Q: The target is an acyl carrier protein from an unclassified Spiroplasma.

Target sequence: MNILKELKTLIDTENIRVRVKNITPTTKFAESGIDSLDLVNLAMAIESKHGITIDDATLLSLKEKSVQDFIDVIEKQVAAKNK

Starting binder: SRREEYRRIFERARAALREIIEELRRRGLEDLEEEAVRLARRVQRERGDLTDAWLDRTQRAAVSIYRHFRREVGDGEPEAREKLEAFLRLLDDR

Predicted complex (target, then binder):
């Protein structure tokens, strides 16, 4: 499972405008051009694909965090679902 | 100032919610309309305490309404979607 690749694909297919040349795990959302609405839409696509739920407070907290933080949240929820 | 910015956000939020409620009502999206009305009433009630906490609570409620909307109508209702998305961007502390 390559969540980073999935996020990059979704950013492209959803036509999300980013200010950085490459999205990496260390990229901060605040520096990327990805806003709260973009995060919500990305999260909903991920939730649908993986059958998981990310609560709204956790999702909104990612505005101040990195792409890796988002990946960690997703992987935690996928792991919890598979138990 | 921060206080002036919150006042500006509050006034724009009131206006945006009014338009959202009208559009949801027009489209017969009753449960979503009720959620938007509850948020509008709370926003008005809290007009004397516009803080970071107020903005956070309001943004979370707006996200909840938007996600419910998207689950209910998918890619439909483009006018309602546009108003809800604009509302979310408004609350993104800008």
């Amino acid at each position: 499972m390559n969540i980073l690749k999935e996020l990059k694909t979704l950013i492209d297919t959803e036509n999300i405008r980013v200010r950085v040349k490459n999205i990496t795990p260390t990229t901060k959302f605040a520096e990327s051009g990805i806003d709260s609405l973009d995060l919500v839409n990305l999260a909903m696509a991920i939730e649908s694909k993986h059958g998981i739920t990310i609560d709204d407070a956790t999702l909104l907290s990612l505005k101040e965090k990195s792409v890796q933080d988002f990946i960690d949240v997703i992987e935690k929820q996928v792991a919890a679902k598979n138990k | 100032s921060r206080r002036e910015e919150y006042r500006r956000i509050f006034e724009r939020a009131r206006a945006a919610l009014r338009e959202i409620i009208e559009e949801l009502r027009r489209r017969g999206l009753e449960d979503l309309e009720e959620e938007a009305v509850r948020l509008a009433r709370r926003v008005q009630r809290e007009r004397g305490d516009l803080t970071d906490a107020w903005l956070d609570r309001t943004q979370r409620a707006a996200v909840s309404i938007y996600r419910h909307f998207r689950r209910e109508v998918g890619d439909g209702e483009p006018e309602a979607r546009e108003k809800l998305e604009a509302f979310l961007r408004l609350l993104d502390d800008r």

A: Every structure and outcome here is a computed prediction, not a laboratory measurement.

Q: What do the binder mutations Val63 to Ala, Arg81 to Lys and Arg89 to Ile do?

A: Predicted binding is sharply reduced. Val63, on helix 3, rests against target Val40, Asp56 and Leu60; alanine only grazes the last two. On helix 4, Ile89 still meets target Leu37 but cannot form arginine's salt bridge to target Asp35, and Lys81 lies off the interface. Both the lost bulk and the lost charge may matter.

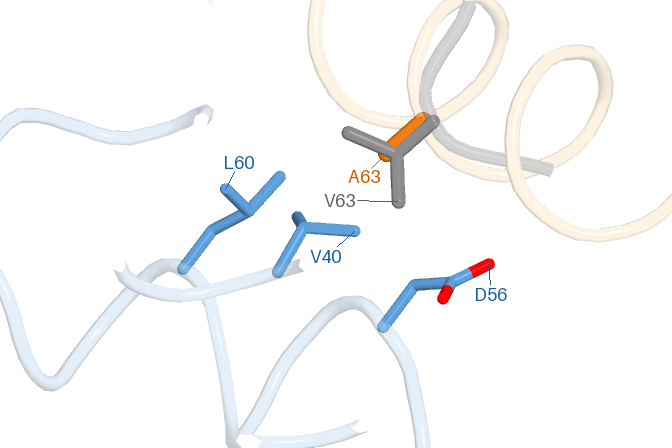
Val63 to Ala beside target Val40, Asp56 and Leu60, with the old side chain gray, the new one orange and target residues blue. Only one of the repeated predictions is pictured each time, with dashes for its possible hydrogen bonds; a bond that most other predictions lack is treated as absent in the text.

Q: What about Arg60 to Met, Glu85 to Tyr and Leu88 to Val?

A: They are predicted to be strongly deleterious, which the contacts do not explain. Met60, on helix 3, keeps target Leu60 and adds target Ala57. On helix 4, Tyr85 still lies against target Leu37, and Val88 brushes it as leucine does.

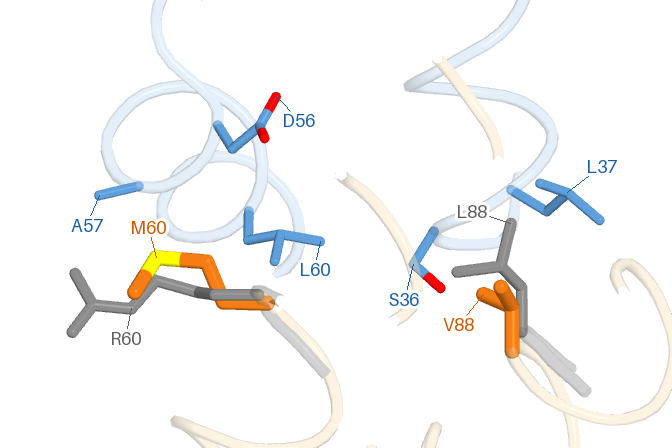
Arg60 to Met and Leu88 to Val near target Leu37, Ala57 and Leu60.

Q: And Tyr66 to Asn, Arg71 to His and Glu85 to Val?

A: Predicted binding is greatly reduced, and the binder cannot be placed reliably. In the incumbent, still the starting design, Tyr66 on helix 3 covers target Leu37 and Val40 and hydrogen-bonds to target Asn41. Asparagine probably cannot span that patch. The other mutations may contribute, since Glu85 also meets target Leu37 and Arg71 skims target Met44.

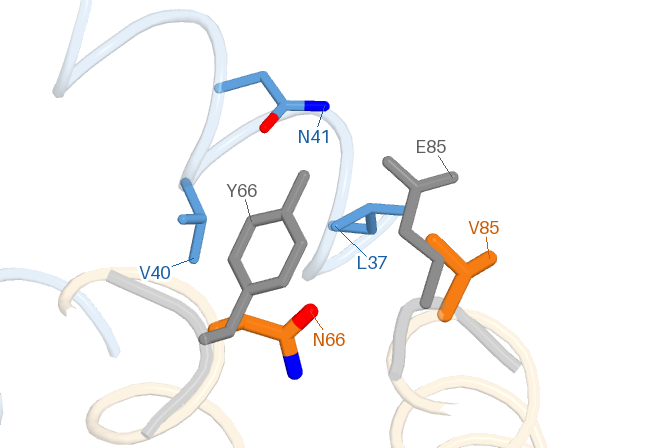
Tyr66 to Asn and Glu85 to Val with target Leu37, Val40 and Asn41.

Q: How does a trial of Arg60 to Lys, Val63 to Phe and Asp92 to Ala fare?

A: It is predicted to be highly deleterious. Asp92, in the binder's terminal loop, hydrogen-bonds to target Ser36, including its backbone, and forms a salt bridge with target Lys63. Alanine can do neither. Phe63 trades target Asp56 for Ser36, while Lys60 and the binder's Gln59 both loosen from target Leu60.

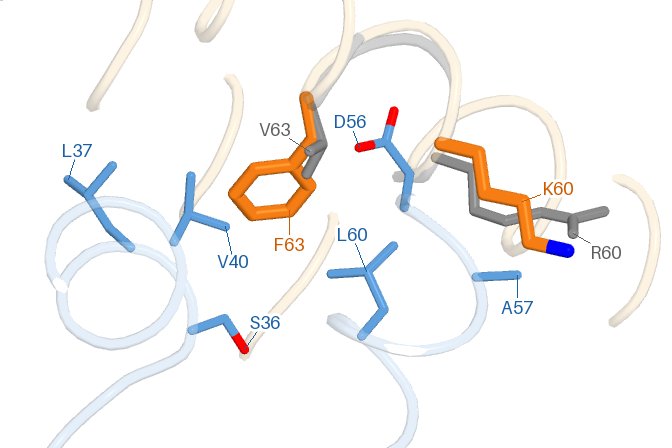
Val63 to Phe and Arg60 to Lys near target Ser36, Val40, Asp56 and Leu60.

Q: Suppose Arg81 goes to Phe and Arg89 to Tyr.

A: Predicted binding is much reduced. Tyr89 keeps target Leu37 but gives up the salt bridge to target Asp35, and Phe81 loses arginine's faint touch on target Asn41. Removing positive charge near an acidic target residue is a plausible cause.

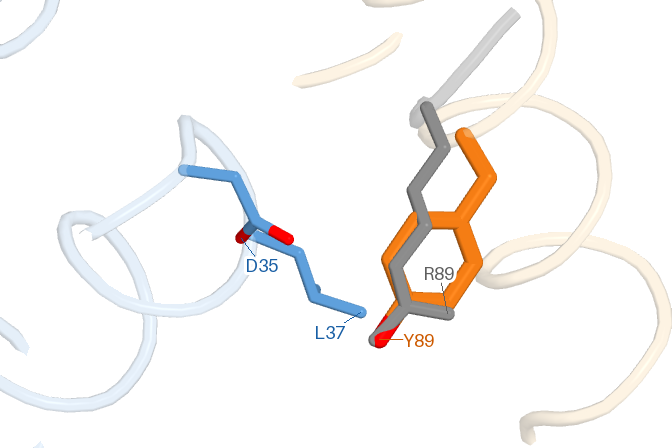
Arg89 to Tyr beside target Asp35 and Leu37.

Q: What comes of Val63 to Ile, Arg71 to His and Asp92 to Glu?

A: Predicted binding is reduced. Ile63 keeps valine's partners, and His71 stays marginal. Glu92 still hydrogen-bonds to target Ser36 but misses target Lys63, suggesting that reach matters as well as charge. The binder's Arg67 also slips off target Met44.

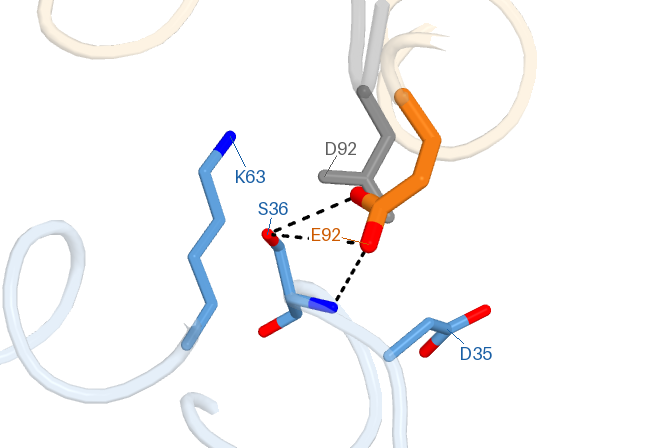
Asp92 to Glu with target Asp35, Ser36 and Lys63.

Q: What happens with Arg67 to Asn and Arg71 to Lys?

A: The pair is predicted to be severely deleterious, leaving no dependable docked structure. Arg67, on helix 3, lies across target Val40 and Met44, forms salt bridges with target Glu47 and Asp56, and hydrogen-bonds to the backbone of target Ile54. Short, neutral asparagine is unlikely to replace that network, making it a likelier cause than the peripheral Lys71.

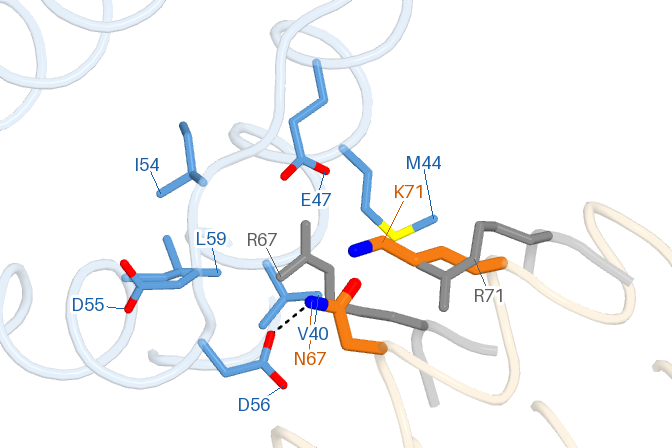
Arg67 to Asn and Arg71 to Lys near target Val40, Met44, Glu47, Ile54 and Asp56.

Q: And Ser64 to Ala with Arg70 to Met, both on helix 3?

A: These are predicted to be deleterious. Met70 preserves arginine's contact with target Met44 but loses its hydrogen bond to target Asn41. Ala64, like serine, only skims target Asp56, so the missing polar tip at position 70 seems the likelier reason.

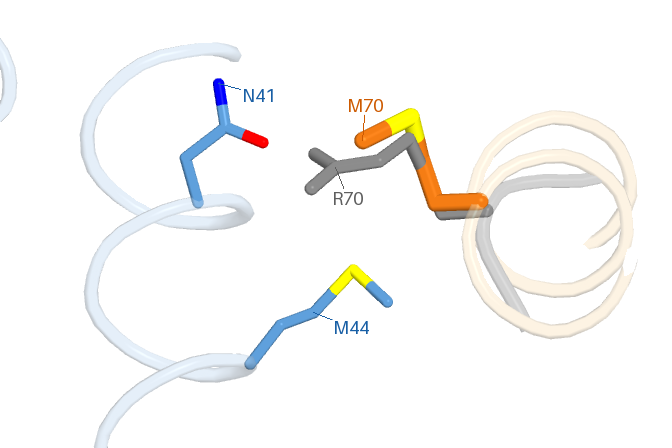
Arg70 to Met beside target Asn41 and Met44.

Q: How about Val63 to Ala, Arg70 to Glu and Glu85 to Lys?

A: Predicted binding is heavily reduced, and the binder's position becomes uncertain. Alanine removes bulk that faces target Val40 and Leu60, while charges are reversed beside target Asn41 and Met44 at position 70 and beside target Leu37 at position 85. Any of these could be responsible.

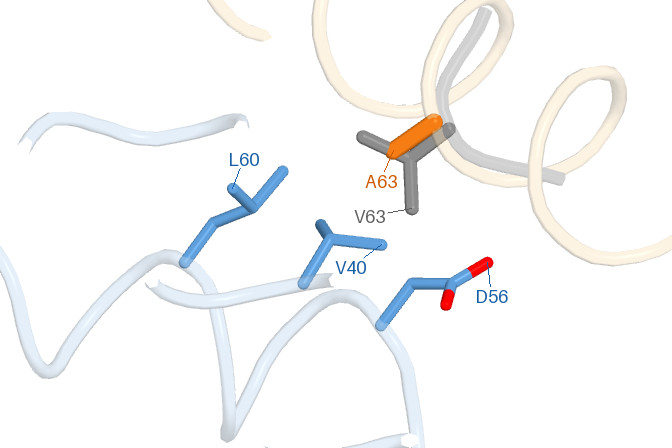
Val63 to Ala with target Val40, Asp56 and Leu60.

Q: What if Val63 to Ala comes with Ser64 to Gly and Phe87 to Leu?

A: That is predicted to be strongly deleterious. Ala63 retains just a light touch on target Leu60, and the binder's Gln59 loses that residue, although its Arg67 settles against target Asp56. Gly64 remains marginal, and position 87 on helix 4 stays off the target. Alanine appears too small for this hydrophobic patch, though it never comes alone.

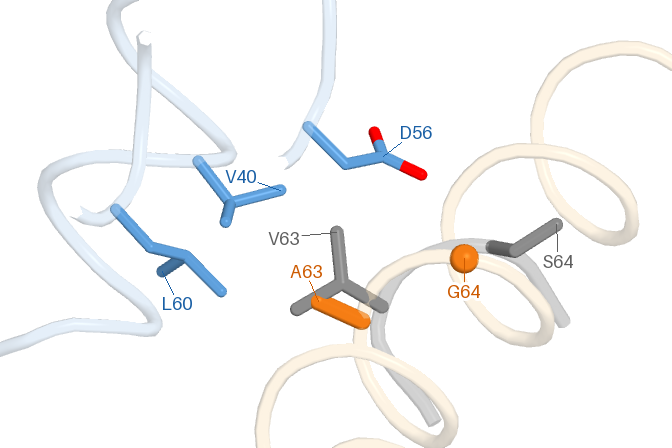
Val63 to Ala and Ser64 to Gly near target Val40, Asp56 and Leu60.

Q: What is the effect of Arg67 to Asp, Arg81 to His and Glu85 to Gln?

A: Predicted binding is drastically reduced, with no trustworthy placement of the binder. Aspartate would bring negative charge toward target Glu47 and Asp56, probably turning attraction into repulsion. The helix 4 mutations, near target Asn41 and Leu37, cannot be judged separately.

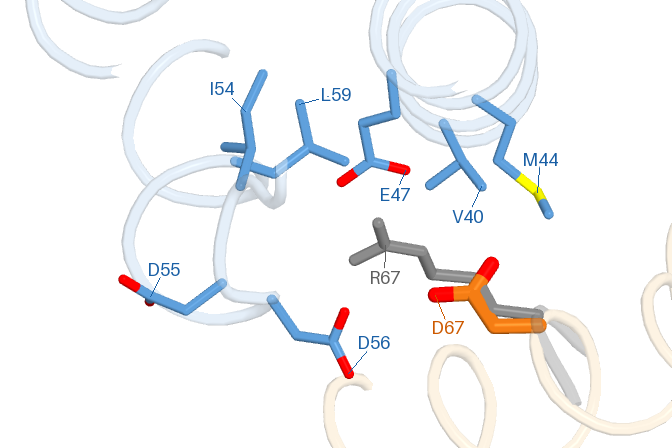
Arg67 to Asp, with the variant laid onto the earlier design's pose, near target Met44, Glu47, Ile54 and Asp56.

Q: And Arg89 to Met with Asp92 to Gln?

A: This trial is predicted to be very deleterious. Met89 lies against target Asp35 and Leu37, and Gln92 keeps the hydrogen bonds to target Ser36, but the salt bridges to target Asp35 and Lys63 vanish. Similar contacts without the charges seem insufficient, even though Gln92 removes a like-charge pairing with target Asp35.

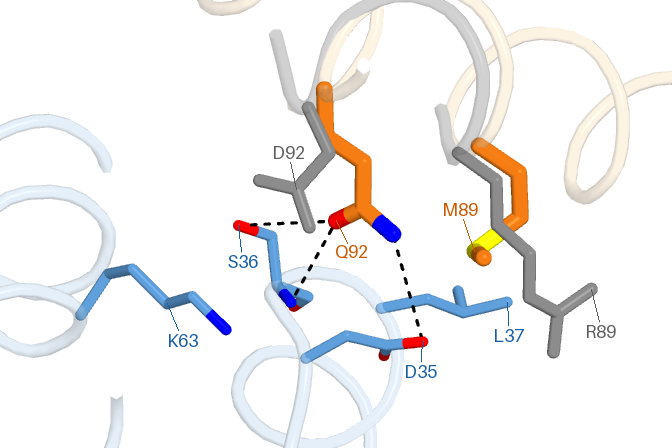
Asp92 to Gln and Arg89 to Met with target Asp35, Ser36, Leu37 and Lys63.

Q: How do Leu88 to Tyr and Arg89 to Ile fare?

A: Predicted binding is reduced. Tyr88 reaches much further than leucine, meeting target Ser36, Leu37 and Leu60 and hydrogen-bonding to the serine. However, Ile89 forfeits the salt bridge to target Asp35, the binder's Asp92 loses its bond to the target Ser36 backbone, and its Gln59 leaves target Leu60. These losses apparently outweigh the gains.

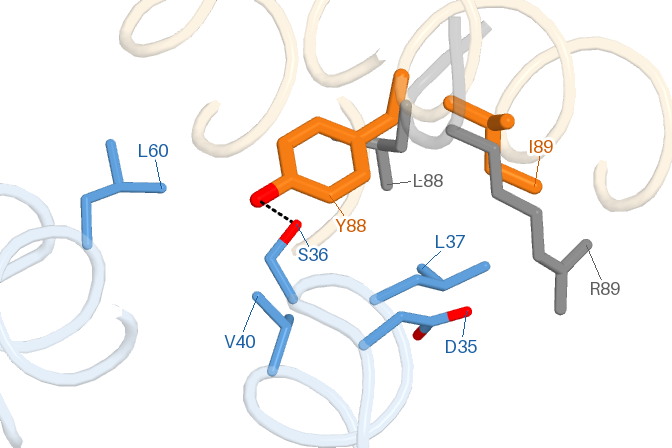
Leu88 to Tyr and Arg89 to Ile near target Asp35, Ser36, Leu37 and Leu60.

Q: What about Arg67 to Trp and Arg89 to Asn?

A: Predicted binding is greatly reduced. Trp67 spreads over target Val40, Ala43, Met44, Glu47 and Leu59 and hydrogen-bonds to target Asp56, but arginine's salt bridges are gone. Asn89 hardly reaches target Asp35 or Leu37. The binder shifts, its Arg60 pairing with target Glu64 and its Val63 leaving target Val40 and Asp56. Broad aromatic contact seems a poor substitute for matched charges.

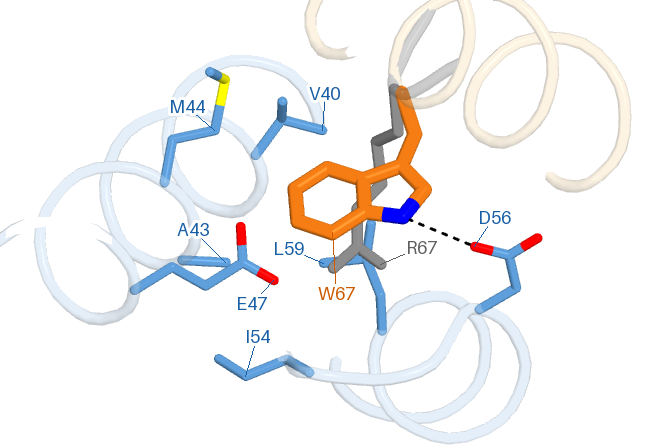
Arg67 to Trp, with the old binder laid onto the new pose, near target Val40, Met44, Glu47 and Asp56.

Q: And Gln59 to Leu with Leu88 to Ile?

A: Predicted binding is improved, and this design becomes the incumbent. The binder's Leu59, on helix 3, offers target Leu60 a nonpolar partner in place of glutamine. Ile88 sits firmly against target Leu37, which leucine only brushes. Better hydrophobic matching may explain the gain, despite the binder's Val63 losing target Asp56, but neither mutation can be credited alone.

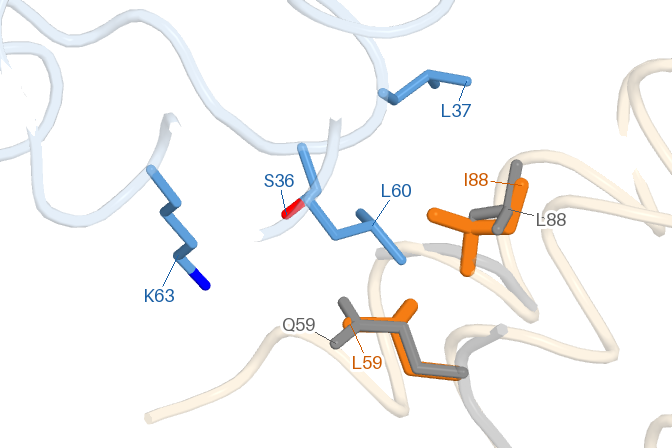
Gln59 to Leu and Leu88 to Ile near target Leu37 and Leu60.

Q: With those carried forward, what do Arg41 to Glu, Ser64 to Gly and Asp93 to Val do?

A: They are predicted to be beneficial, and all join the incumbent. The contacts offer no explanation. Binder positions 41, on helix 2, and 93, in the terminal loop, have no lasting target contact before or after, and Gly64 skims target Asp56 as serine does. Glycine's presence here suggests it is not the main problem in the earlier trial with Ala63.

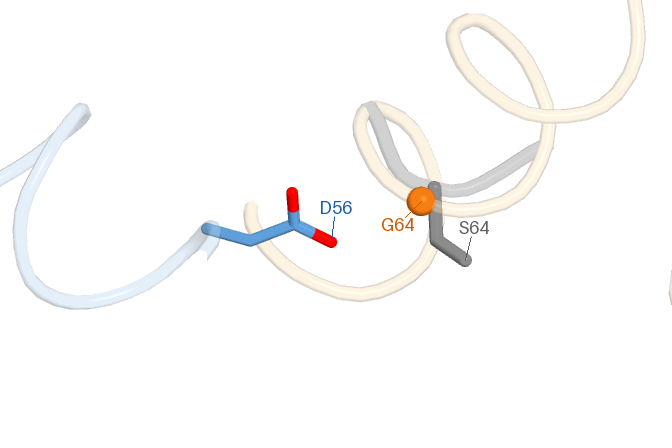
Ser64 to Gly beside target Asp56.

Q: What follows from Tyr66 to Trp, Glu85 to Leu and Asp92 to Glu?

A: Against the new incumbent they are predicted to be severely deleterious, and no reliable complex emerges. Tryptophan lacks tyrosine's hydroxyl and may fit poorly over target Leu37, Val40 and Asn41. Leu85 changes another partner of target Leu37, and glutamate at position 92 misses target Lys63 in its earlier trial. The causes cannot be separated.

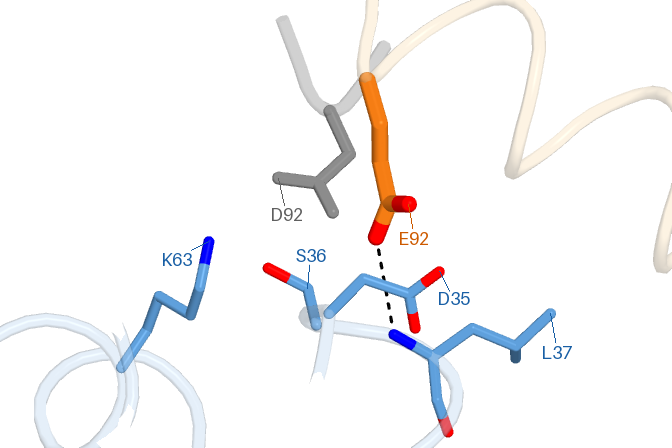
Asp92 to Glu near target Asp35, Ser36, Leu37 and Lys63.

Q: And Arg67 to Asn with Arg70 to Lys?

A: Predicted binding is sharply reduced, and the binder has no well-defined position. Asn67 again removes the charge that pairs with target Glu47 and Asp56. Lys70 stays positive but may not reproduce arginine's hydrogen bond to target Asn41. The same outcome with a different companion mutation points toward the loss of Arg67.

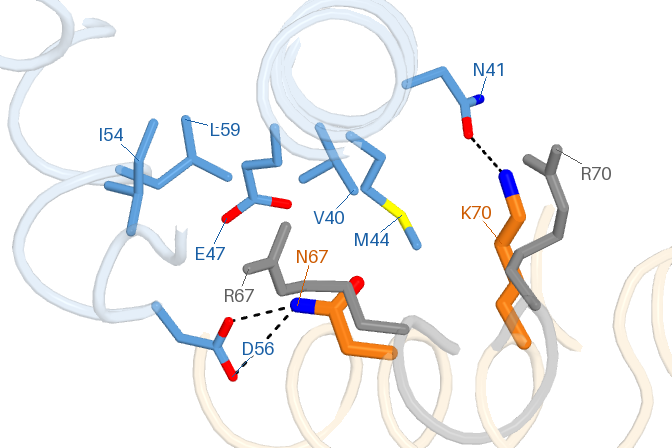
Arg67 to Asn and Arg70 to Lys near target Asn41, Met44, Glu47 and Asp56.

Q: Which design is best overall?

A: It is the one carrying Arg41 to Glu, Gln59 to Leu, Ser64 to Gly, Leu88 to Ile and Asp93 to Val. Its predicted binding is greatly improved over the start, and its interface is modelled with confidence.

Final binder: SRREEYRRIFERARAALREIIEELRRRGLEDLEEEAVRLAERVQRERGDLTDAWLDRTLRAAVGIYRHFRREVGDGEPEAREKLEAFIRLLDVR

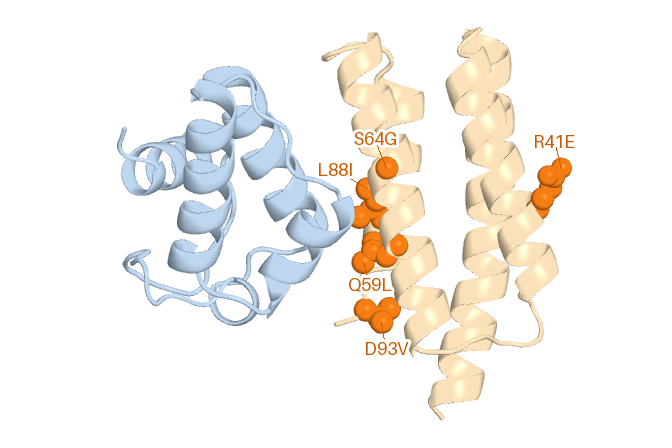
The whole final complex, with the target pale blue, the binder pale orange and side chains that differ from the start as orange spheres.

Q: What does this target want from a binder?

A: The predictions favor nonpolar contact with target Leu37, Val40 and Leu60, bordered by well-placed polar and charged groups. Since every trial combines mutations, preferences at single positions are inferences.

On binder helix 3, they favor Arg67 for target Glu47, Asp56 and the Ile54 backbone, and Tyr66 and Arg70 for both hydrogen bonding to target Asn41 and covering the nearby nonpolar surface. Compact Val63 suits target Val40 and Leu60, while Arg60 lies along target Asp56, Ala57 and Leu60. The binder's Leu59 is part of a beneficial pair, though it is not among the final model's main contacts.

On helix 4, they favor Glu85, Ile88 and Arg89 around target Leu37. Every trial replacing Arg89 has reduced predicted binding, although the final model does not show its salt bridge to target Asp35. In the terminal loop, short, acidic Asp92 serves both target Ser36 and Lys63.

The predictions disfavor shrinking or enlarging binder Val63, replacing Tyr66, altering the reach or charge of Asp92, and trading the interface arginines for neutral or acidic side chains, even ones that touch more of the target.